# Designing an antibody against the CARD14 CARD domain

The target is the CARD domain of human caspase recruitment domain-containing protein 14.

Target sequence: DEETLWEMMESHRHRIVRCICPSRLTPYLRQAKVLCQLDEEEVLHSPRLTNSAMRAGHLLDLLKTRGKNGAIAFLESLKFHNPDVYTLVTGLQ

Starting antibody Fv, with heavy and light chains each numbered sequentially: VH: EVQLVQSGAEVKKPGESLKISCKGSGYTNTDYFIGWVRQMPGKGLEWMGIIALFDSIARYSPSFQGQVTISADKSITTAYLQWSSLKASDTAMYYCARDSFPPNHALDHWGQGTLVTVSS VL: DIVMTQTPLSSPVTLGQPASISCRSSQSLEVLWFGRYLYWLQQRPGQPPRLLIYEVKKQASGVPDRFSGSGAGTDFTLKISRVEAEDVGVYYCMQDLVIPPTFGGGTKVEIK

The predicted pose of the binder on its target:
Amino acid sequence: DEETLWEMMESHRHRIVRCICPSRLTPYLRQAKVLCQLDEEEVLHSPRLTNSAMRAGHLLDLLKTRGKNGAIAFLESLKFHNPDVYTLVTGLQ
Amino acid sequence: EVQLVQSGAEVKKPGESLKISCKGSGYTNTDYFIGWVRQMPGKGLEWMGIIALFDSIARYSPSFQGQVTISADKSITTAYLQWSSLKASDTAMYYCARDSFPPNHALDHWGQGTLVTVSS
Amino acid sequence: DIVMTQTPLSSPVTLGQPASISCRSSQSLEVLWFGRYLYWLQQRPGQPPRLLIYEVKKQASGVPDRFSGSGAGTDFTLKISRVEAEDVGVYYCMQDLVIPPTFGGGTKVEIK
């Protein structure tokens, strides 16, 4: 369920924020309708987000407000773009 | 509606190069994945690889890594499958299929197929 | 890679009788947040594959009610309650839990 999905992702937050590149993920997340254009602009271009880890952390926090669909869309984007992170977060070997 | 239209059948000799195409239409969204699937004569389906049209990053099945090149031109919503030097064992039907984002269905639209025949 | 094993290889069936196709994966496809990433495809003679069933049991658009999917863990089944002439073809299971997606070897359904 949604709570379980987000708990698993949060337990790996440190690895996620260090490894992902938000600009590669946000187009797919917009297509999945878990982000709007304004969300993408904030994640990628906000002057408060001064490095990749901060942008990645903000992206994750935004997706938490989008429920189960946010978690699913994020994990599917990791499956393609960050397969090692996907494997780690999902517990697959 | 969404359509995937593949380039026509090819007859080639071993050692020749080949590039076949898969053009999407109906919705002009470039954020889809296009996968390629091989079916050798009388055999089952084999997933070859997938490409994200947005950034042209491709992933390959280990069996096909280094054997083919998957590429894309997102300006015309087209994915390509390419051989630098064909072998007779490359004789097969090649399908492209769309792989949509969640919560959508995987491989929910298929091209009509491109028959590639490689013989001396 | 996750290996998908289908049985039987061939299923000759009398018109109007049921058919049952089995698919086994080399590891569990049950992951809580991804649901069930098991698909069934149909390939009629001379045609490209067509999605029949997604998420183990959900019918794709335009698929007749006589097709149903079931299963959990590593064991999955496609059933055709009453085989019709148009159901002749090869049926494949597929997993898309991890890259690369992998297919079963196929089950040929034919009328005897």

Every structure and binding effect described here comes from computation rather than experiment.

## Aromatic contacts and the interface rim

Heavy Phe33 rests against target Tyr28 and Phe80, light Trp33 against target Leu5 and Leu75, and light Ile99 against target Lys79. What happens with heavy Phe33Ile, light Trp33Ile and light Ile99Trp? Predicted binding is greatly reduced, and the starting design remains the incumbent. The mutant cannot be placed reliably on the target, so its contacts offer no explanation.

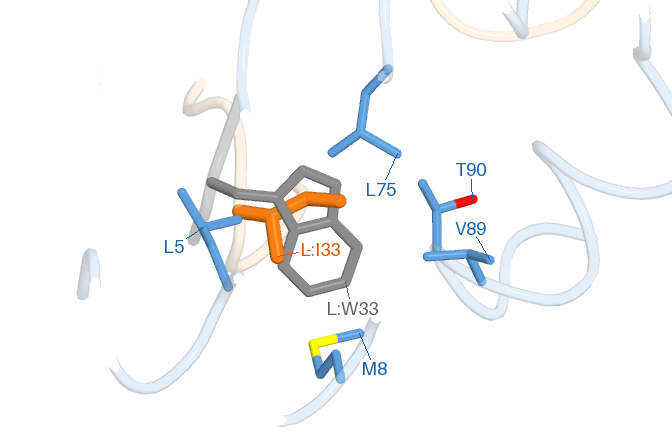
Light Trp33Ile is shown with the old side chain gray, the new one orange, and target Leu5, Met8, Leu75, Val89 and Thr90 blue. The close-ups each come from a single predicted structure, whose polar contacts are dashed; the description keeps to bonds found in a majority of the models.

What about heavy Phe33Ser and light Trp33Met, together with heavy Pro102Leu at a proline touching target Glu76? Computed binding goes down sharply, again without a trustworthy pose. Both mutants remove the same aromatic side chains, suggesting that at least one matters, but neither isolates the cause.

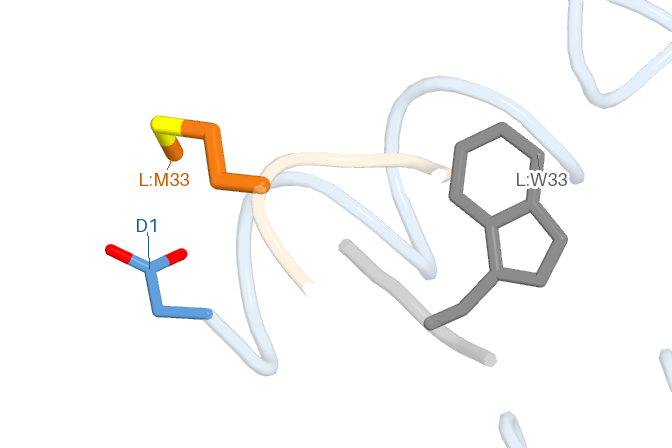
Light Trp33Met appears with target Asp1, the old binder overlaid on the new pose.

Heavy Thr28 and light Pro101 make no lasting contact with the target. How do heavy Thr28Asp and light Pro101Tyr fare? The pair is predicted to be harmful. Heavy Asp28 forms a salt bridge with target Lys33, and light Tyr101 grazes target Lys79. However, heavy Phe33 loses target Phe80 and light Trp33 loses target Leu75, which may cost more than a surface salt bridge repays.

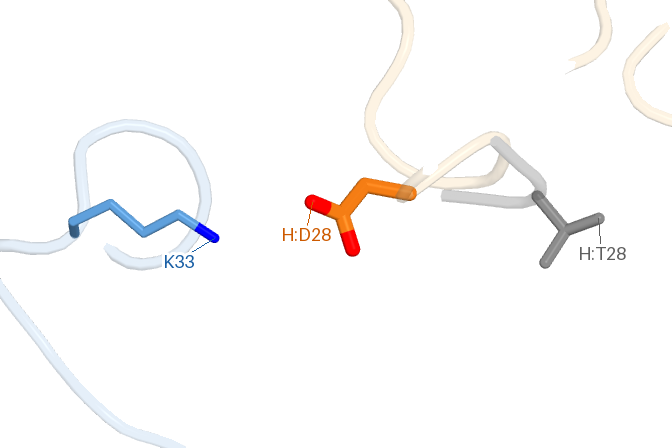
Heavy Thr28Asp appears with target Lys33, the old binder overlaid on the new pose.

## The light-chain loops

Light Asp96 holds target Lys79 by a salt bridge and a backbone hydrogen bond. Light Leu97 touches target Leu92 and bonds through its backbone to target Tyr86, while heavy Asn104 has no stable partner. What follows from light Asp96Gly, light Leu97Ile and heavy Asn104Ser? Predicted binding is improved, and this mutant becomes the incumbent. The salt bridge goes, the other contacts persist, and heavy Pro102 reaches target Ala32. That charge pair seems dispensable, though the source of the gain is unclear.

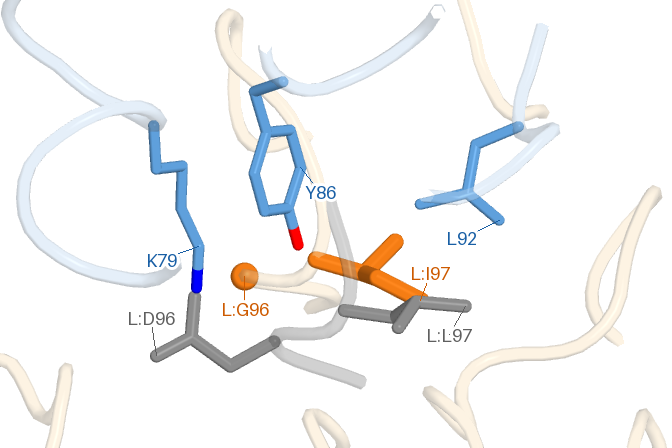
Light Leu97Ile and Asp96Gly are shown with target Lys79, Tyr86 and Leu92.

Light Val31 now touches target Thr90, while light Gly35 has no regular contact. What do light Val31Ile and Gly35Leu do? They are expected to enhance affinity, and both are carried forward. Light Ile31 adds target Met8, and light Leu35 settles against target Leu5 and Ile72. The larger aliphatic side chains probably bury more of this hydrophobic patch, though their contributions cannot be separated.

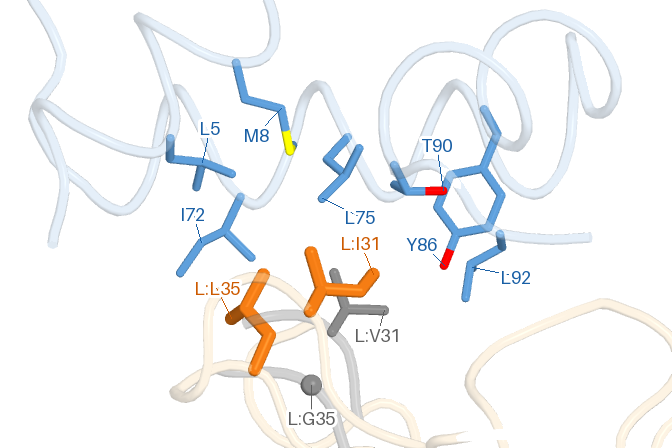
Light Val31Ile and Gly35Leu are shown with target Leu5, Met8, Ile72, Leu75, Tyr86, Thr90 and Leu92.

## Heavy CDR3 and the surrounding loops

Heavy Phe101 lies against target Tyr28 and Ala32, and light Ile99 against target Lys79 and Phe80. Do heavy Phe101Pro and light Ile99Leu make a difference? Predicted binding is essentially unchanged, so the incumbent stays. Both positions keep their partners, and heavy Pro101 adds target Gln31. Lost contacts with target Glu76 may offset that gain.

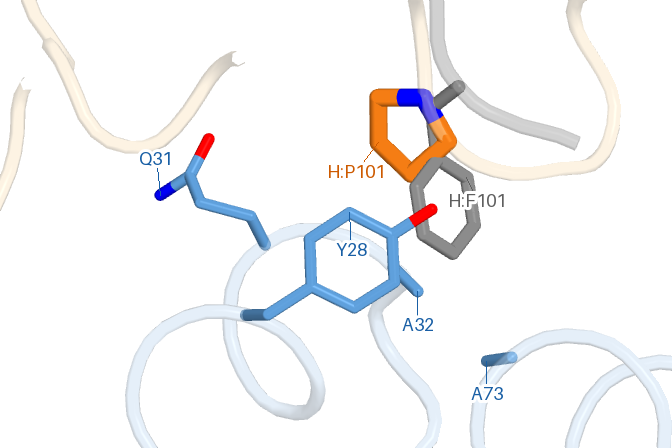
Heavy Phe101Pro is shown with target Tyr28, Gln31, Ala32 and Ala73.

What if heavy Phe101Pro comes instead with heavy His105Ser, replacing a histidine that hydrogen-bonds to target Glu76? The pair is predicted to be harmless but brings no advantage, and is set aside. The proline keeps target Tyr28 and Ala32, while the serine only brushes target Ile72 and Glu76. Apparently neither the phenyl ring nor the histidine's bond is essential.

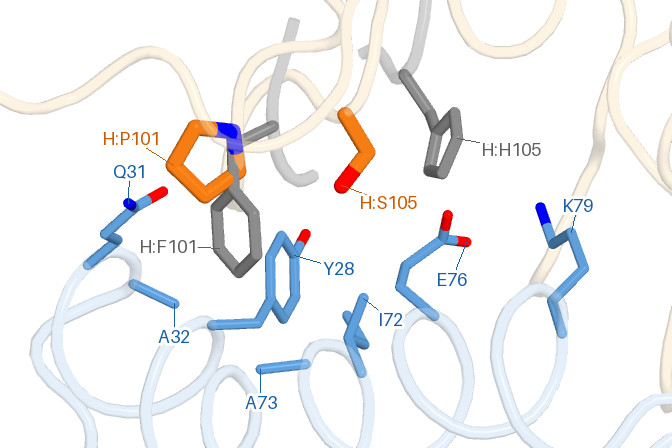
Heavy Phe101Pro and His105Ser are shown with target Tyr28, Gln31, Ala32, Ile72, Ala73, Glu76 and Lys79.

Light Phe34 touches target Asp1 and Lys68, and light Pro101 still lacks a partner. How does heavy Phe101Pro fare alongside light Phe34Ile and Pro101Tyr? Computed binding goes up slightly, making this the incumbent. Light Ile34 meets target Asp1, Thr4 and Leu5, and heavy Pro101 covers target Tyr28, Gln31 and Ala32. Light Tyr101 hydrogen-bonds to target Lys79 and leans on target Phe80, engaging more fully than in its earlier setting. The new light-chain contacts plausibly help, but no single substitution can claim the gain.

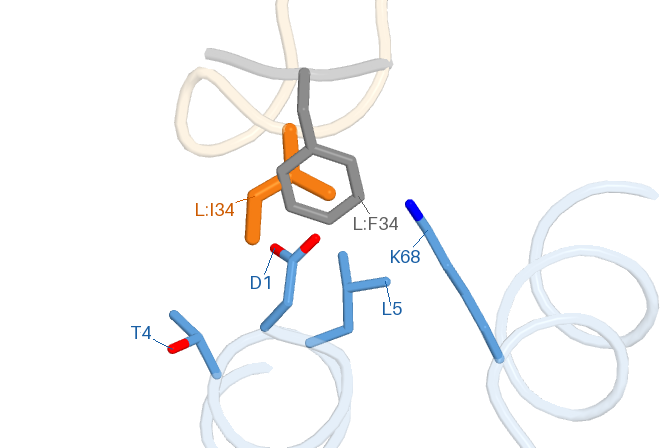
Light Phe34Ile is shown with target Asp1, Thr4, Leu5 and Lys68.

Heavy Asn29 now hydrogen-bonds to target Gln31, heavy Pro102 sits on target Ile72 and Ala73, and light Leu32 touches target Thr4, Leu5 and Met8. What comes of heavy Asn29Tyr, heavy Pro102Gln and light Leu32Tyr? They are expected to reduce affinity greatly. Heavy Tyr29 disengages, light Tyr32 loses target Leu5, and heavy Gln102 turns to target Gln31 and Ala32. The glutamine's new hydrogen bonds probably cannot repay the lost nonpolar packing.

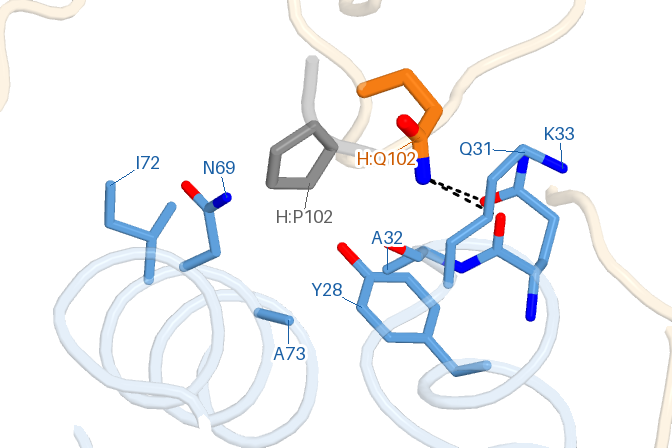
Heavy Pro102Gln is shown with target Tyr28, Gln31, Ala32, Lys33, Asn69, Ile72 and Ala73.

Heavy Phe33 contacts target Tyr28, Phe80 and His81, while heavy Ser100 skims target Tyr28. What should we expect from heavy Phe33Leu, Ser100Glu and Pro102Thr? Predicted binding is about unchanged, and the incumbent stands. Heavy Leu33 retains target Tyr28 and Phe80, while heavy Glu100 and Thr102 make only glancing contact. Heavy position 33 may therefore need a well-fitting hydrophobic side chain rather than a ring.

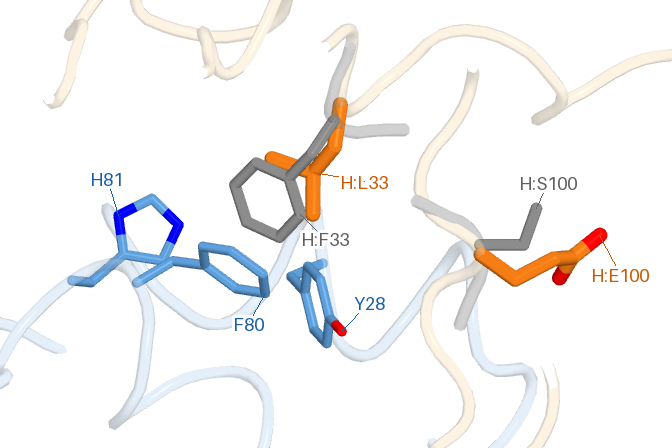
Heavy Phe33Leu and Ser100Glu are shown with target Tyr28, Phe80 and His81.

Heavy Asp31 touches target Gln31, and light Ile34 lies along the target's N-terminus. Where do heavy Asp31Asn, heavy Pro102Thr and light Ile34Leu lead? Computed binding goes down. Heavy Asn31 gains a hydrogen bond to target Gln31, but heavy Asn29 loses its own. Heavy Thr102 has no lasting contact and light Leu34 loses target Thr4, so thinner packing is a plausible cause.

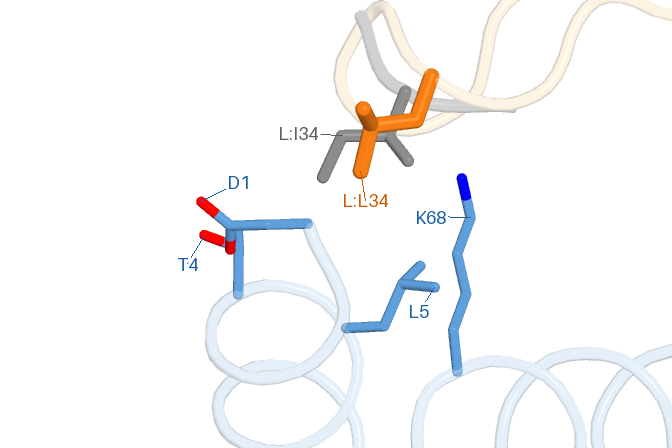
Light Ile34Leu is shown with target Asp1, Thr4, Leu5 and Lys68.

## Across the heavy-chain face

Heavy Thr30 grazes target Gln31, and heavy Phe54 rests on target Pro27. Do heavy Thr30Ser and Phe54Leu shift the balance? Computed binding stays about level, and neither is kept. Each new residue preserves the old contact, suggesting that leucine covers the target proline adequately.

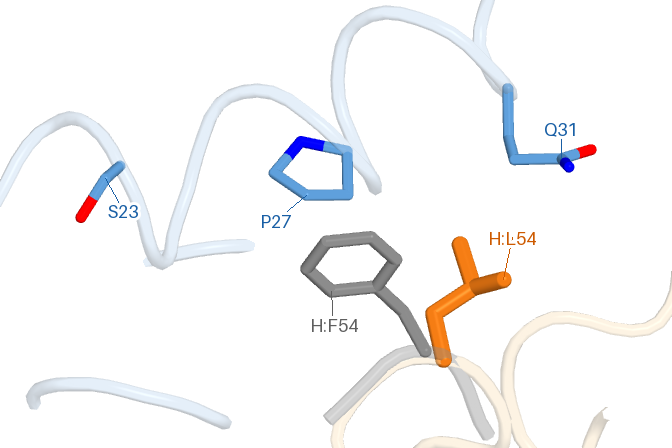
Heavy Phe54Leu is shown with target Ser23, Pro27 and Gln31.

Heavy Asp55 only just reaches target Arg24 and His81, and light Arg36 has no consistent target partner. What do heavy Asp55Thr and light Arg36Lys bring? They are predicted to be slightly helpful and join the incumbent. The threonine makes the same faint contacts and the lysine stays unengaged, so the contacts leave this small gain unexplained.

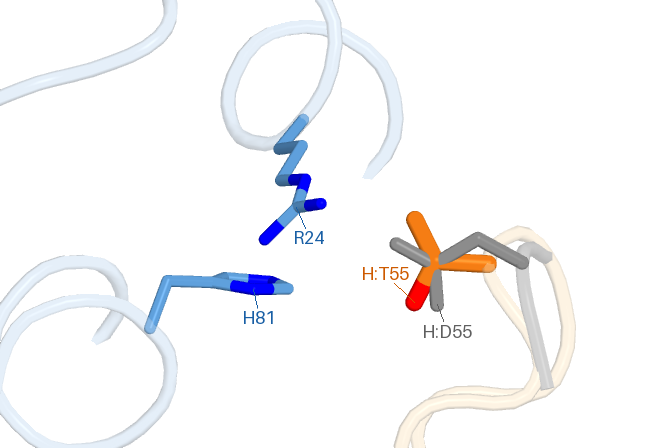
Heavy Asp55Thr is shown with target Arg24 and His81.

Heavy Asp99 has no firm contact with the target, while heavy Pro102 still covers target Ile72 and Ala73. How do heavy Asp99Ser and Pro102Thr compare? Predicted binding is reduced, and the incumbent is retained. The serine remains unengaged, and the threonine merely brushes target Asn69 and Ile72. Lost proline packing may contribute, but threonine is tolerated in one earlier combination, so the accompanying substitutions probably matter too.

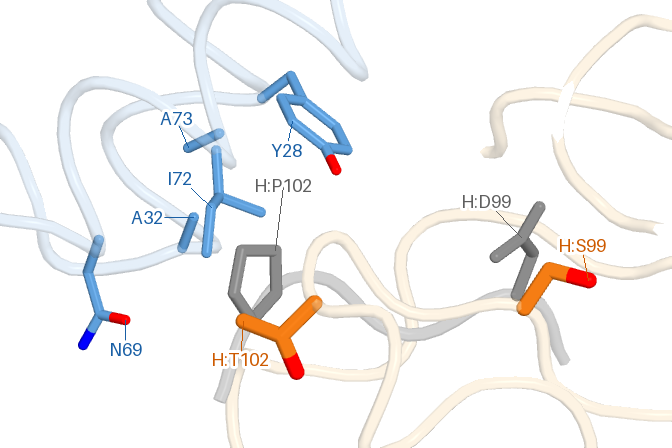
Heavy Pro102Thr and Asp99Ser are shown with target Tyr28, Ala32, Asn69, Ile72 and Ala73.

## The whole interface

The best design carries heavy Asp55Thr, Phe101Pro and Asn104Ser, with light Val31Ile, Phe34Ile, Gly35Leu, Arg36Lys, Asp96Gly, Leu97Ile and Pro101Tyr. Its predicted binding is greatly improved over the start, and its interface is modelled with confidence.

Its sequence is: VH: EVQLVQSGAEVKKPGESLKISCKGSGYTNTDYFIGWVRQMPGKGLEWMGIIALFTSIARYSPSFQGQVTISADKSITTAYLQWSSLKASDTAMYYCARDSPPPSHALDHWGQGTLVTVSS VL: DIVMTQTPLSSPVTLGQPASISCRSSQSLEILWILKYLYWLQQRPGQPPRLLIYEVKKQASGVPDRFSGSGAGTDFTLKISRVEAEDVGVYYCMQGIVIPYTFGGGTKVEIK

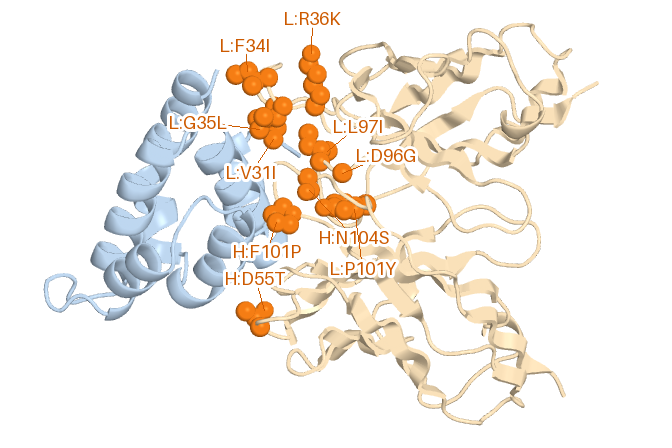
The final complex shows the target in pale blue and the binder in pale orange, with side chains that differ from the start as orange spheres.

What, then, does this target want? The predictions favor aliphatic side chains at light 31, 32, 34 and 35, covering the patch around target Leu5, Met8 and Ile72. They favor backbone hydrogen bonds from light 96 and 97 to target Lys79 and Tyr86, with light Ile99 and Tyr101 also engaging that lysine and no need for a salt bridge to it.

On the heavy chain, they favor hydrophobic residues at 33, 50, 52, 54 and 57 around target Pro27, Tyr28 and Phe80, with leucine tolerated at heavy 33 and 54. Heavy Arg59 bonds to the backbone of target Phe80 and His81, though it is never varied. Compact prolines suit heavy 101 and 102.

The predictions argue against removing the rings at heavy 33 and light 33 together, and against trading nonpolar packing for extra polar bonds. Replacing heavy Pro102 also looks risky. Each caution rests on combined substitutions, so none is a verdict on one residue alone.